A binder for this site on the HIT family protein from Saprospirales faced a problem of mixed chemistry. Small nonpolar side chains lay among arginines and carboxylates, and covering the former meant finding partners for the latter or leaving them in water.

The target sequence was: MASIFTRIINRDLPGYIVAENDQFIAFLDVRPMVEGHTLCVPKREVDYYYDLSDEELTGLTLFTKRVAAGLQRAVECKRVANGVLGLEVPHVHVHLVPVSSEGDFRFGKTVSVSEDRMEELRDRIAAAITLD

The starting antibody Fv was: VH: DVQLQESGPSLVKPSQTLSLTCSVTGDTSKFFKWSWIRKFPGNRLEYMGYVFLSGTTYYNPSLKSRISITRDTSKNQYYLDLNSVTTEDTATYYCANGAGSYWGQGTLVTVSA VL: DIVLTQSPATLSVTPGNSVSLSCRASQSVKSLLHWYQQKSHESPRLLIKFATKLQSGIPSRFSGSGSGTDFTLSINSVETEDFGMYFCQQMFNQPKTFGGGTKLEIK

A model of the two together, with the target as the first chain:
């Protein structure tokens, strides 16, 4: 059965997409730790981060760097933190979290964000990302 | 390097649908978002909306009930449909990549009886 | 909608002199503002992205500064090919909006 991220990639489910290229996609987490919490995901469904090919790992890392730069331009924060856990969704995803303190980055912590605000964040973050 | 070109009718009657195609050539591997913008007589620019490679769209609220932007990634073509046009929709229509670094040459569409 | 007010509406300059064009936003757009040039019968040309970053292929006599609500496009030693319209665009909030433009013309 395809993961929920594969369903977003295939447009079977809606997503707050902020960037994509041939191999990778970025979209907002709908259960965010803070506003602007973004996931960078390989389009190929791989469960475990360390099972990515060397090419995929390199490409995902560089894609993540571009997304993080845009995120920092669009969202008020001291920096963009990242992390990989992978226990809830069996599809590799890198968390990018705009943080100003360590308490902003805690798995299990969520904030409520309205649909209108999520749409605004998506549009603002996407505008700030360049891949080229 | 990419090149964009708009195509479609230059004259549309009121109440009809304005349909334009943006054709993109060159290396598009780094581009994920394509936009439509129009310029009215008098030099006012209006951002109309965009489409991602995924098909996800954004539409300017002023056009939301009338606008549709779609794509065919196999042809590198991006489409604008604007329904129920009036003479106020007379403008030069441009497509561009999401970053705004590449634009088509623009196509003037006149809406008149 | 975020309103961008460009001033002056028209700026007359002798080639060789330097100019500054203003764009003021009705609310903060942080650095999410682009500058475009548009000459007659041409499409817009991106000059400056994200307030300060020179676009590839644009001459270094162009520069941008500002953040928040007040932005400036500077042209050091204006050349004859620089005459035309200049627009700012914000992408901080949707809908993305453009300023009304500044016409740069020969004095």
């Amino acid at each position: 059965m395809a993961s929920i991220f594969t369903r977003i990639i295939n447009r079977d489910l809606p997503g707050y997409i902020v960037a994509e290229n041939d191999q990778f996609i970025a979209f907002l987490d709908v259960r965010p730790m803070v506003e602007g919490h973004t996931l960078c995901v390989p389009k190929r469904e791989v469960d475990y981060y360390y099972d990515l090919s060397d090419e995929e790992l390199t490409g995902l890392t560089l894609f993540t760097k571009r997304v993080a730069a845009g995120l920092q331009r669009a969202v008020e924060c001291k920096r963009v933190a990242n992390g990989v856990l992978g226990l809830e969704v069996p599809h590799v995803h890198v968390h990018l979290v705009p943080v100003s303190s360590e308490g902003d980055f805690r798995f299990g912590k969520t904030v409520s964000v309205s649909e209108d605000r999520m749409e605004e964040l998506r549009d603002r973050i996407a505008a700030a990302i360049t891949l080229d | 390097d990419v090149q964009l070109q708009e195509s479609g009718p230059s004259l549309v009657k009121p109440s009809q649908t304005l349909s334009l195609t943006c054709s993109v050539t060159g290396d598009t591997s780094k581009f994920f978002k394509w936009s439509w913008i129009r310029k009215f007589p008098g030099n006012r620019l209006e951002y109309m909306g965009y489409v991602f490679l995924s098909g996800t769209t954004y539409y300017n609220p002023s056009l939301k009930s009338r606008i549709s932007i779609t794509r065919d990634t196999s042809k590198n073509q991006y489409y604008l449909d604007l329904n129920s046009v009036t003479t106020e929709d007379t403008a030069t229509y441009y497509c561009a990549n999401g970053a705004g670094s590449y634009w088509g040459q623009g196509t003037l569409v006149t809406v008149s009886a | 909608d975020i309103v961008l007010t460009q001033s002056p509406a028209t700026l007359s300059v002798t080639p060789g002199n330097s100019v500054s064009l203003s764009c003021r936003a009705s609310q903060s757009v942080k650095s999410l503002l682009h500058w475009y040039q548009q000459k007659s019968h041409e499409s817009p040309r991106l000059l400056i992205k994200f307030a300060t970053k020179l676009q590839s292929g644009i001459p270094s006599r162009f520069s941008g500064s500002g953040s928040g609500t007040d932005f400036t496009l500077s042209i050091n030693s204006v050349e004859t090919e620089d005459f035309g319209m200049y627009f700012c665009q914000q992408m901080f909030n949707q809908p993305k909006t453009f300023g009304g433009g500044t016409k740069l013309e020969i004095k």

All structures were modelled, and every effect on binding was a computed judgment of the interface, not a measurement. Numbering ran sequentially along each chain. Binder residues are marked heavy-chain or light-chain, and the rest are the target's. Each candidate was built on and compared with the baseline, the best design so far.

The first candidate was light-chain M91L, replacing a methionine that rested against target Ala127. For binding, it was predicted to be strongly detrimental. No reliable pose emerged, so contacts could not explain the loss, and the baseline stood.

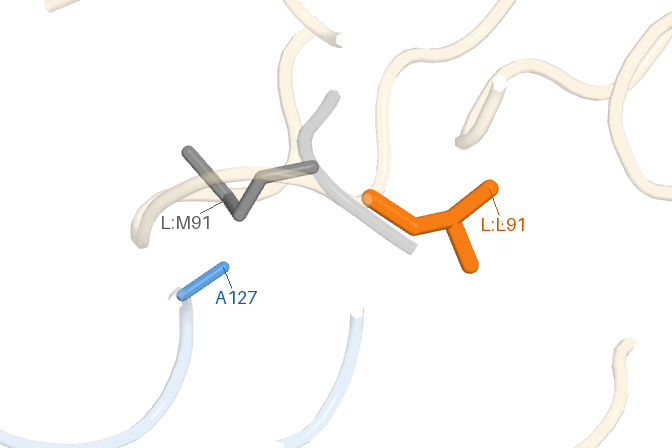
Light-chain M91L beside target Ala127, with the old side chain gray, the new one orange and the target blue. Only one of the repeated predictions is pictured each time, with dashes for its possible hydrogen bonds; the text goes by what most predictions agree on, which may be fewer bonds.

Heavy-chain S29P changed a first-loop serine that grazed target Asn21 and Asp22. Once it was made, the modelled interaction was strengthened, and this became the baseline. Proline had no consistent target contact, but light-chain Asn93 and the backbone of light-chain Phe92 gained hydrogen bonds to Arg124. Because proline restricts its backbone, it may have helped indirectly by settling the loop.

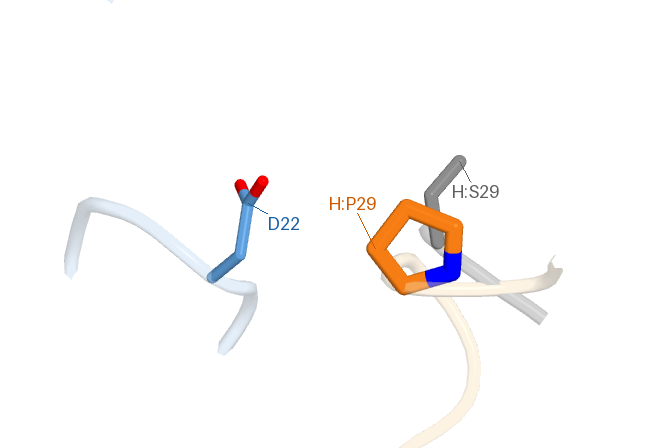
Heavy-chain S29P near target Asp22.

Light-chain S31A+N93Q replaced a serine that brushed Arg73 and the asparagine bonded to Arg124. Under this pair, predicted binding was essentially unaffected, and neither substitution was kept. Alanine made no steady contact, while glutamine only skimmed Glu120, suggesting that the asparagine's hydrogen bond was dispensable.

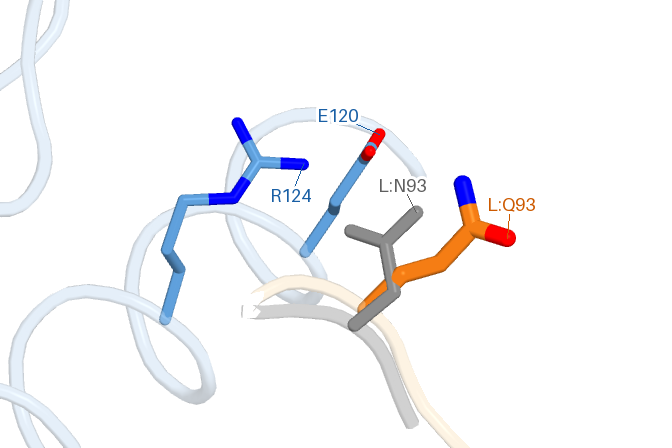
Light-chain N93Q with target Glu120 and Arg124.

Heavy-chain G98V added a side chain to a third-loop glycine with no regular target contact. The thing to know is that it greatly weakened the computed interaction and was discarded. The complex could not be placed with confidence. Glycine fits tight spaces and unusual backbone angles, and valine may have failed on either count.

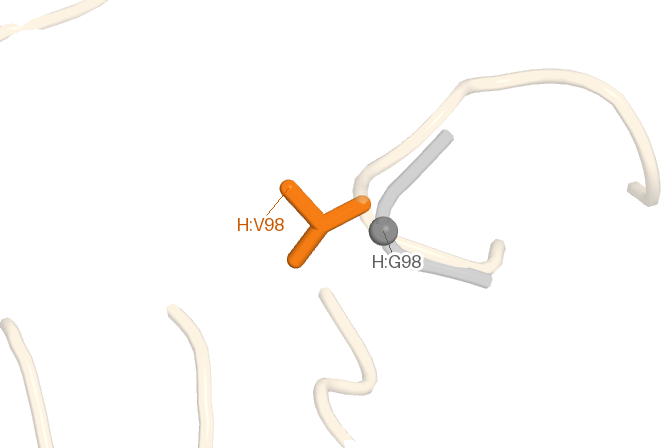
Heavy-chain G98V laid onto the baseline pose, with no target residue close enough to draw.

Light-chain F50E exchanged a second-loop ring lying against Arg73, Ala128 and Thr130 for a carboxylate. For predicted binding, this was severely detrimental, and phenylalanine stayed. No trustworthy pose remained. Although glutamate can pair with arginine, it probably could not replace the ring's broad nonpolar surface.

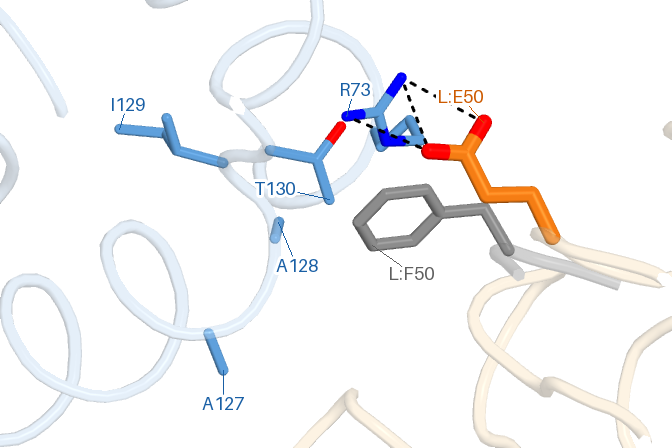
Light-chain F50E among target Arg73, Ala127, Ala128, Ile129 and Thr130.

Light-chain L32H+F50Q changed that same ring together with a leucine touching Arg124 and Ala128. With both made, the modelled interaction was badly undermined, and the baseline held. There was no dependable pose to inspect. Both substitutions put polar groups where nonpolar ones had covered Ala128, a plausible cost, though their separate shares were unknown.

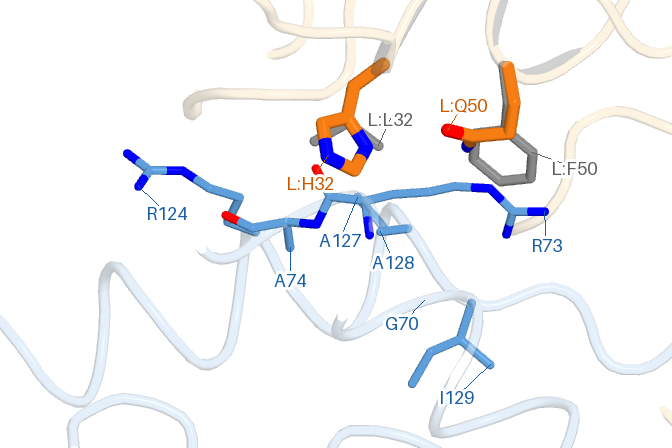
Light-chain L32H+F50Q laid onto the baseline pose, near target residues including Arg73, Arg124 and Ala128.

Light-chain F92G removed a third-loop ring that leaned on Arg124 while its backbone hydrogen-bonded to the same residue. Under this substitution, predicted binding was worse, so it was dropped. The backbone bond survived without the packing. Elsewhere, heavy-chain Tyr58 met Asp123 and heavy-chain Ser54 left Arg11. The ring probably contributed by covering the arginine's long side chain.

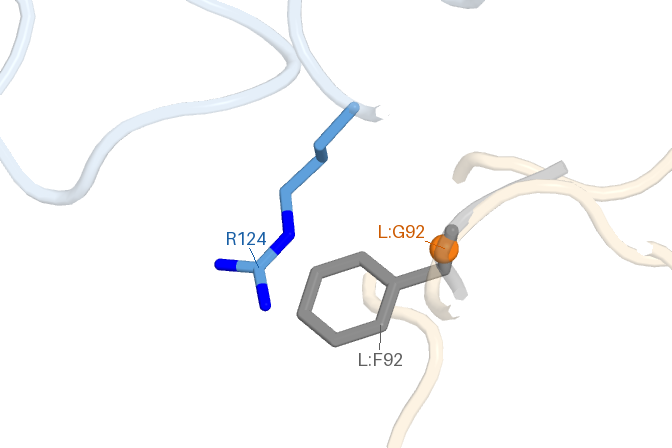
Light-chain F92G beside target Arg124.

Light-chain F50L put a smaller nonpolar residue in place of the ring spanning Arg73, Ala128 and Thr130. It sharply weakened the computed interaction and was rejected. Leucine held only Arg73, heavy-chain Phe32 lost Ala19 and Leu131, and heavy-chain Ser54 lost Arg11. New contacts from heavy-chain Phe52 to Ala19 and light-chain Lys30 to the Arg73 backbone did not compensate. Alongside the polar replacements, this suggested that the ring's size and flatness mattered beyond hydrophobicity.

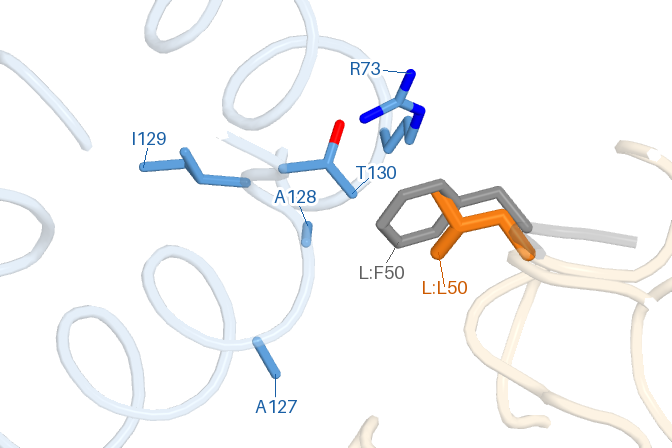
Light-chain F50L among target Arg73, Ala127, Ala128, Ile129 and Thr130.

The next candidate was heavy-chain F52D + light-chain F92H. The former phenylalanine lightly touched Ile17, Arg122 and Ala126, and the latter held Arg124 through ring and backbone. For binding, the pair was predicted to be highly detrimental and was set aside. No convincing pose formed. Losing nonpolar cover on both chains was a possible cause, but neither change was isolated.

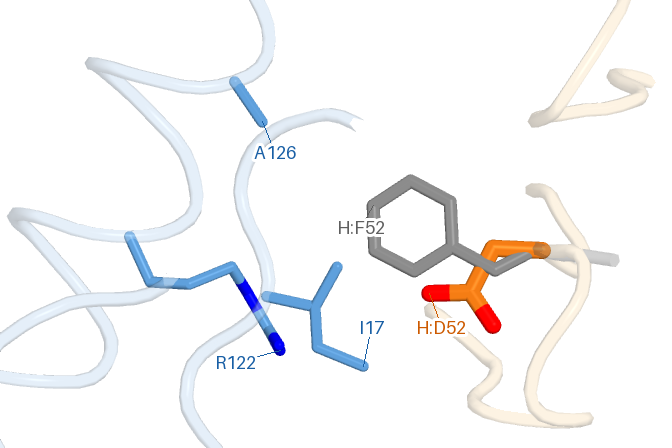
Heavy-chain F52D laid onto the baseline pose, with target Ile17, Arg122 and Ala126.

Light-chain F92L+N93E altered both neighbours that hydrogen-bonded to Arg124, including the ring packed against it. Once they were changed, the modelled interaction was deeply undermined, leaving the baseline in place. The pose was uncertain, so no salt bridge from the glutamate could be assumed. Ring loss fitted the other results at this position, although the added charge might also have hurt.

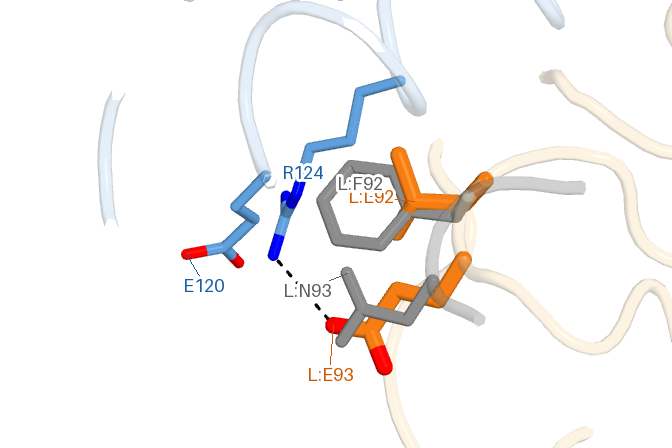
Light-chain F92L+N93E with target Glu120 and Arg124.

Light-chain M91L then recurred, on the baseline carrying heavy-chain Pro29, where methionine still contacted Ala127. Under this substitution, predicted binding was better, and leucine joined the baseline. It too rested on Ala127, so the contacts did not explain the reversal. The two backgrounds differed only by the proline, suggesting that a change on one chain could alter what the other tolerated.

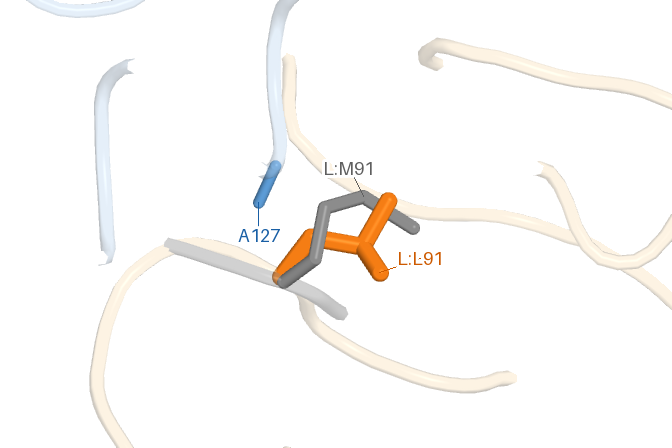
Light-chain M91L next to target Ala127.

Light-chain S31T added a methyl group to a serine that now had no steady target contact. It left the computed interaction about where it was and was not retained. Threonine grazed Arg73, and heavy-chain Ser54 lost its packing against Arg11. As with alanine earlier, this peripheral position seemed tolerant of small side chains.

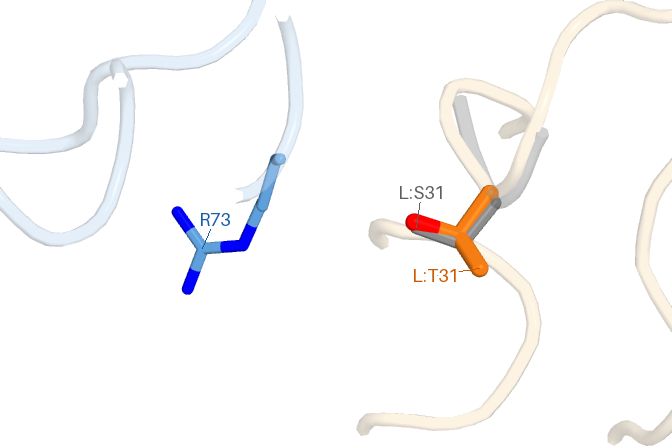
Light-chain S31T near target Arg73.

Heavy-chain G98V was repeated on the updated baseline, where the glycine still lacked a consistent partner. For predicted binding, it was strongly detrimental, and glycine remained. Again no reliable pose emerged. Failure in both backgrounds supported the idea of a local constraint on the loop.

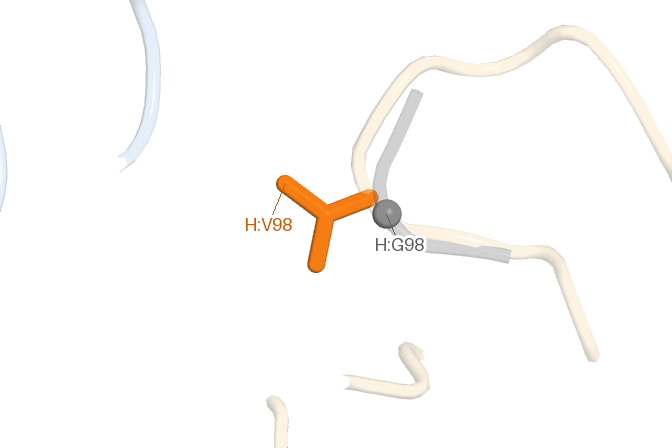
Heavy-chain G98V overlaid on the baseline pose, with no target residue within drawing range.

Heavy-chain K33G removed a lysine that lightly touched Ala126 and Ala127. Once it was gone, the modelled interaction was severely undermined, and the candidate was discarded. No pose could be trusted. The slight contacts hardly explained so large a loss, though the lysine may have supported the interface, or glycine may have loosened the loop.

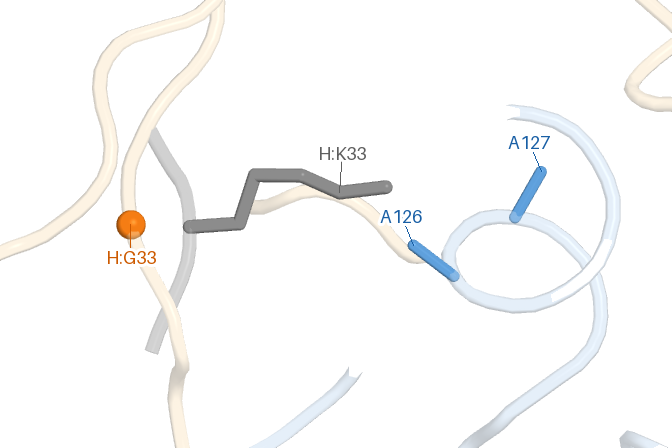
Heavy-chain K33G laid onto the baseline pose, beside target Ala126 and Ala127.

Heavy-chain K30G+L53I replaced a lysine that by then had no stable contact and a leucine lying against Glu20. Under this pair, predicted binding was better, and both entered the baseline. Glycine brushed Leu131 and Asp132, while isoleucine stayed on Glu20. Heavy-chain Phe31 gained packing against Asp132 and light-chain Lys30 against Ala74, whereas heavy-chain Ser54 lost it against Arg11. A small reseating of the loops may have helped, but neither substitution could be credited alone.

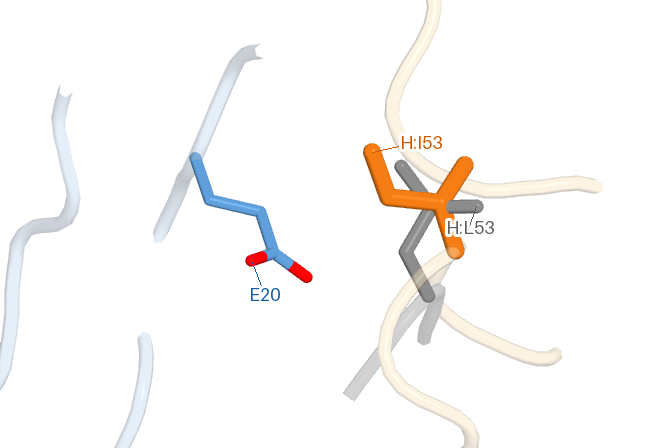
Heavy-chain L53I beside target Glu20.

That candidate was the best overall, combining heavy-chain S29P+K30G+L53I with light-chain M91L. Its interface was confidently modelled, and its predicted binding was far better than the starting design's.

Its sequence was: VH: DVQLQESGPSLVKPSQTLSLTCSVTGDTPGFFKWSWIRKFPGNRLEYMGYVFISGTTYYNPSLKSRISITRDTSKNQYYLDLNSVTTEDTATYYCANGAGSYWGQGTLVTVSA VL: DIVLTQSPATLSVTPGNSVSLSCRASQSVKSLLHWYQQKSHESPRLLIKFATKLQSGIPSRFSGSGSGTDFTLSINSVETEDFGMYFCQQLFNQPKTFGGGTKLEIK

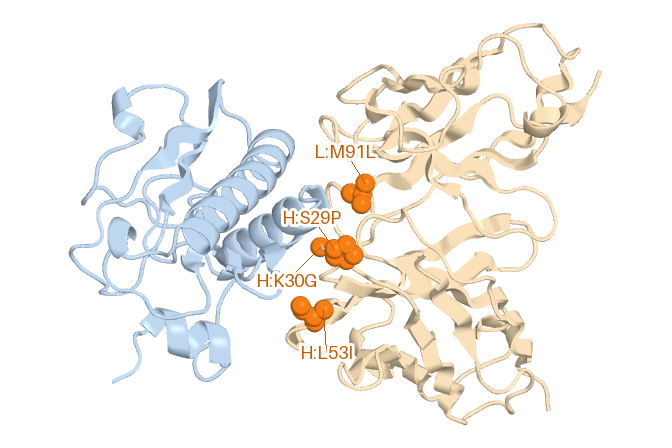
The whole final complex, with the target pale blue, the binder pale orange and side chains that differ from the start as orange spheres.

Taken together, the predictions favored aromatic and aliphatic cover over the target's helical surface: light-chain Phe50 across Arg73, Ala128 and Thr130, light-chain Phe92 on Arg124, and light-chain Leu32 on Arg124 and Ala128. Heavy-chain Phe32, Phe52 and Ile53 covered the stretch from Ile17 to Glu20. Polar partners completed the model, although most were never varied. Light-chain Lys30 and Lys96 paired with Glu76 and Asp123, heavy-chain Tyr50 bonded to Arg122 and Asp123, and heavy-chain Asn97 and Ser101 bonded to Asp132.

The predictions also favored keeping heavy-chain Lys33, which finally bonded to the Ala126 backbone, and heavy-chain Pro29 and Gly98, which probably shaped their loops. Light-chain Leu91 was favored only with that proline present. They disfavored shrinking the light-chain contact rings, trading nonpolar cover for polar groups even beside an arginine, and treating a residue as free to change merely because it made little contact.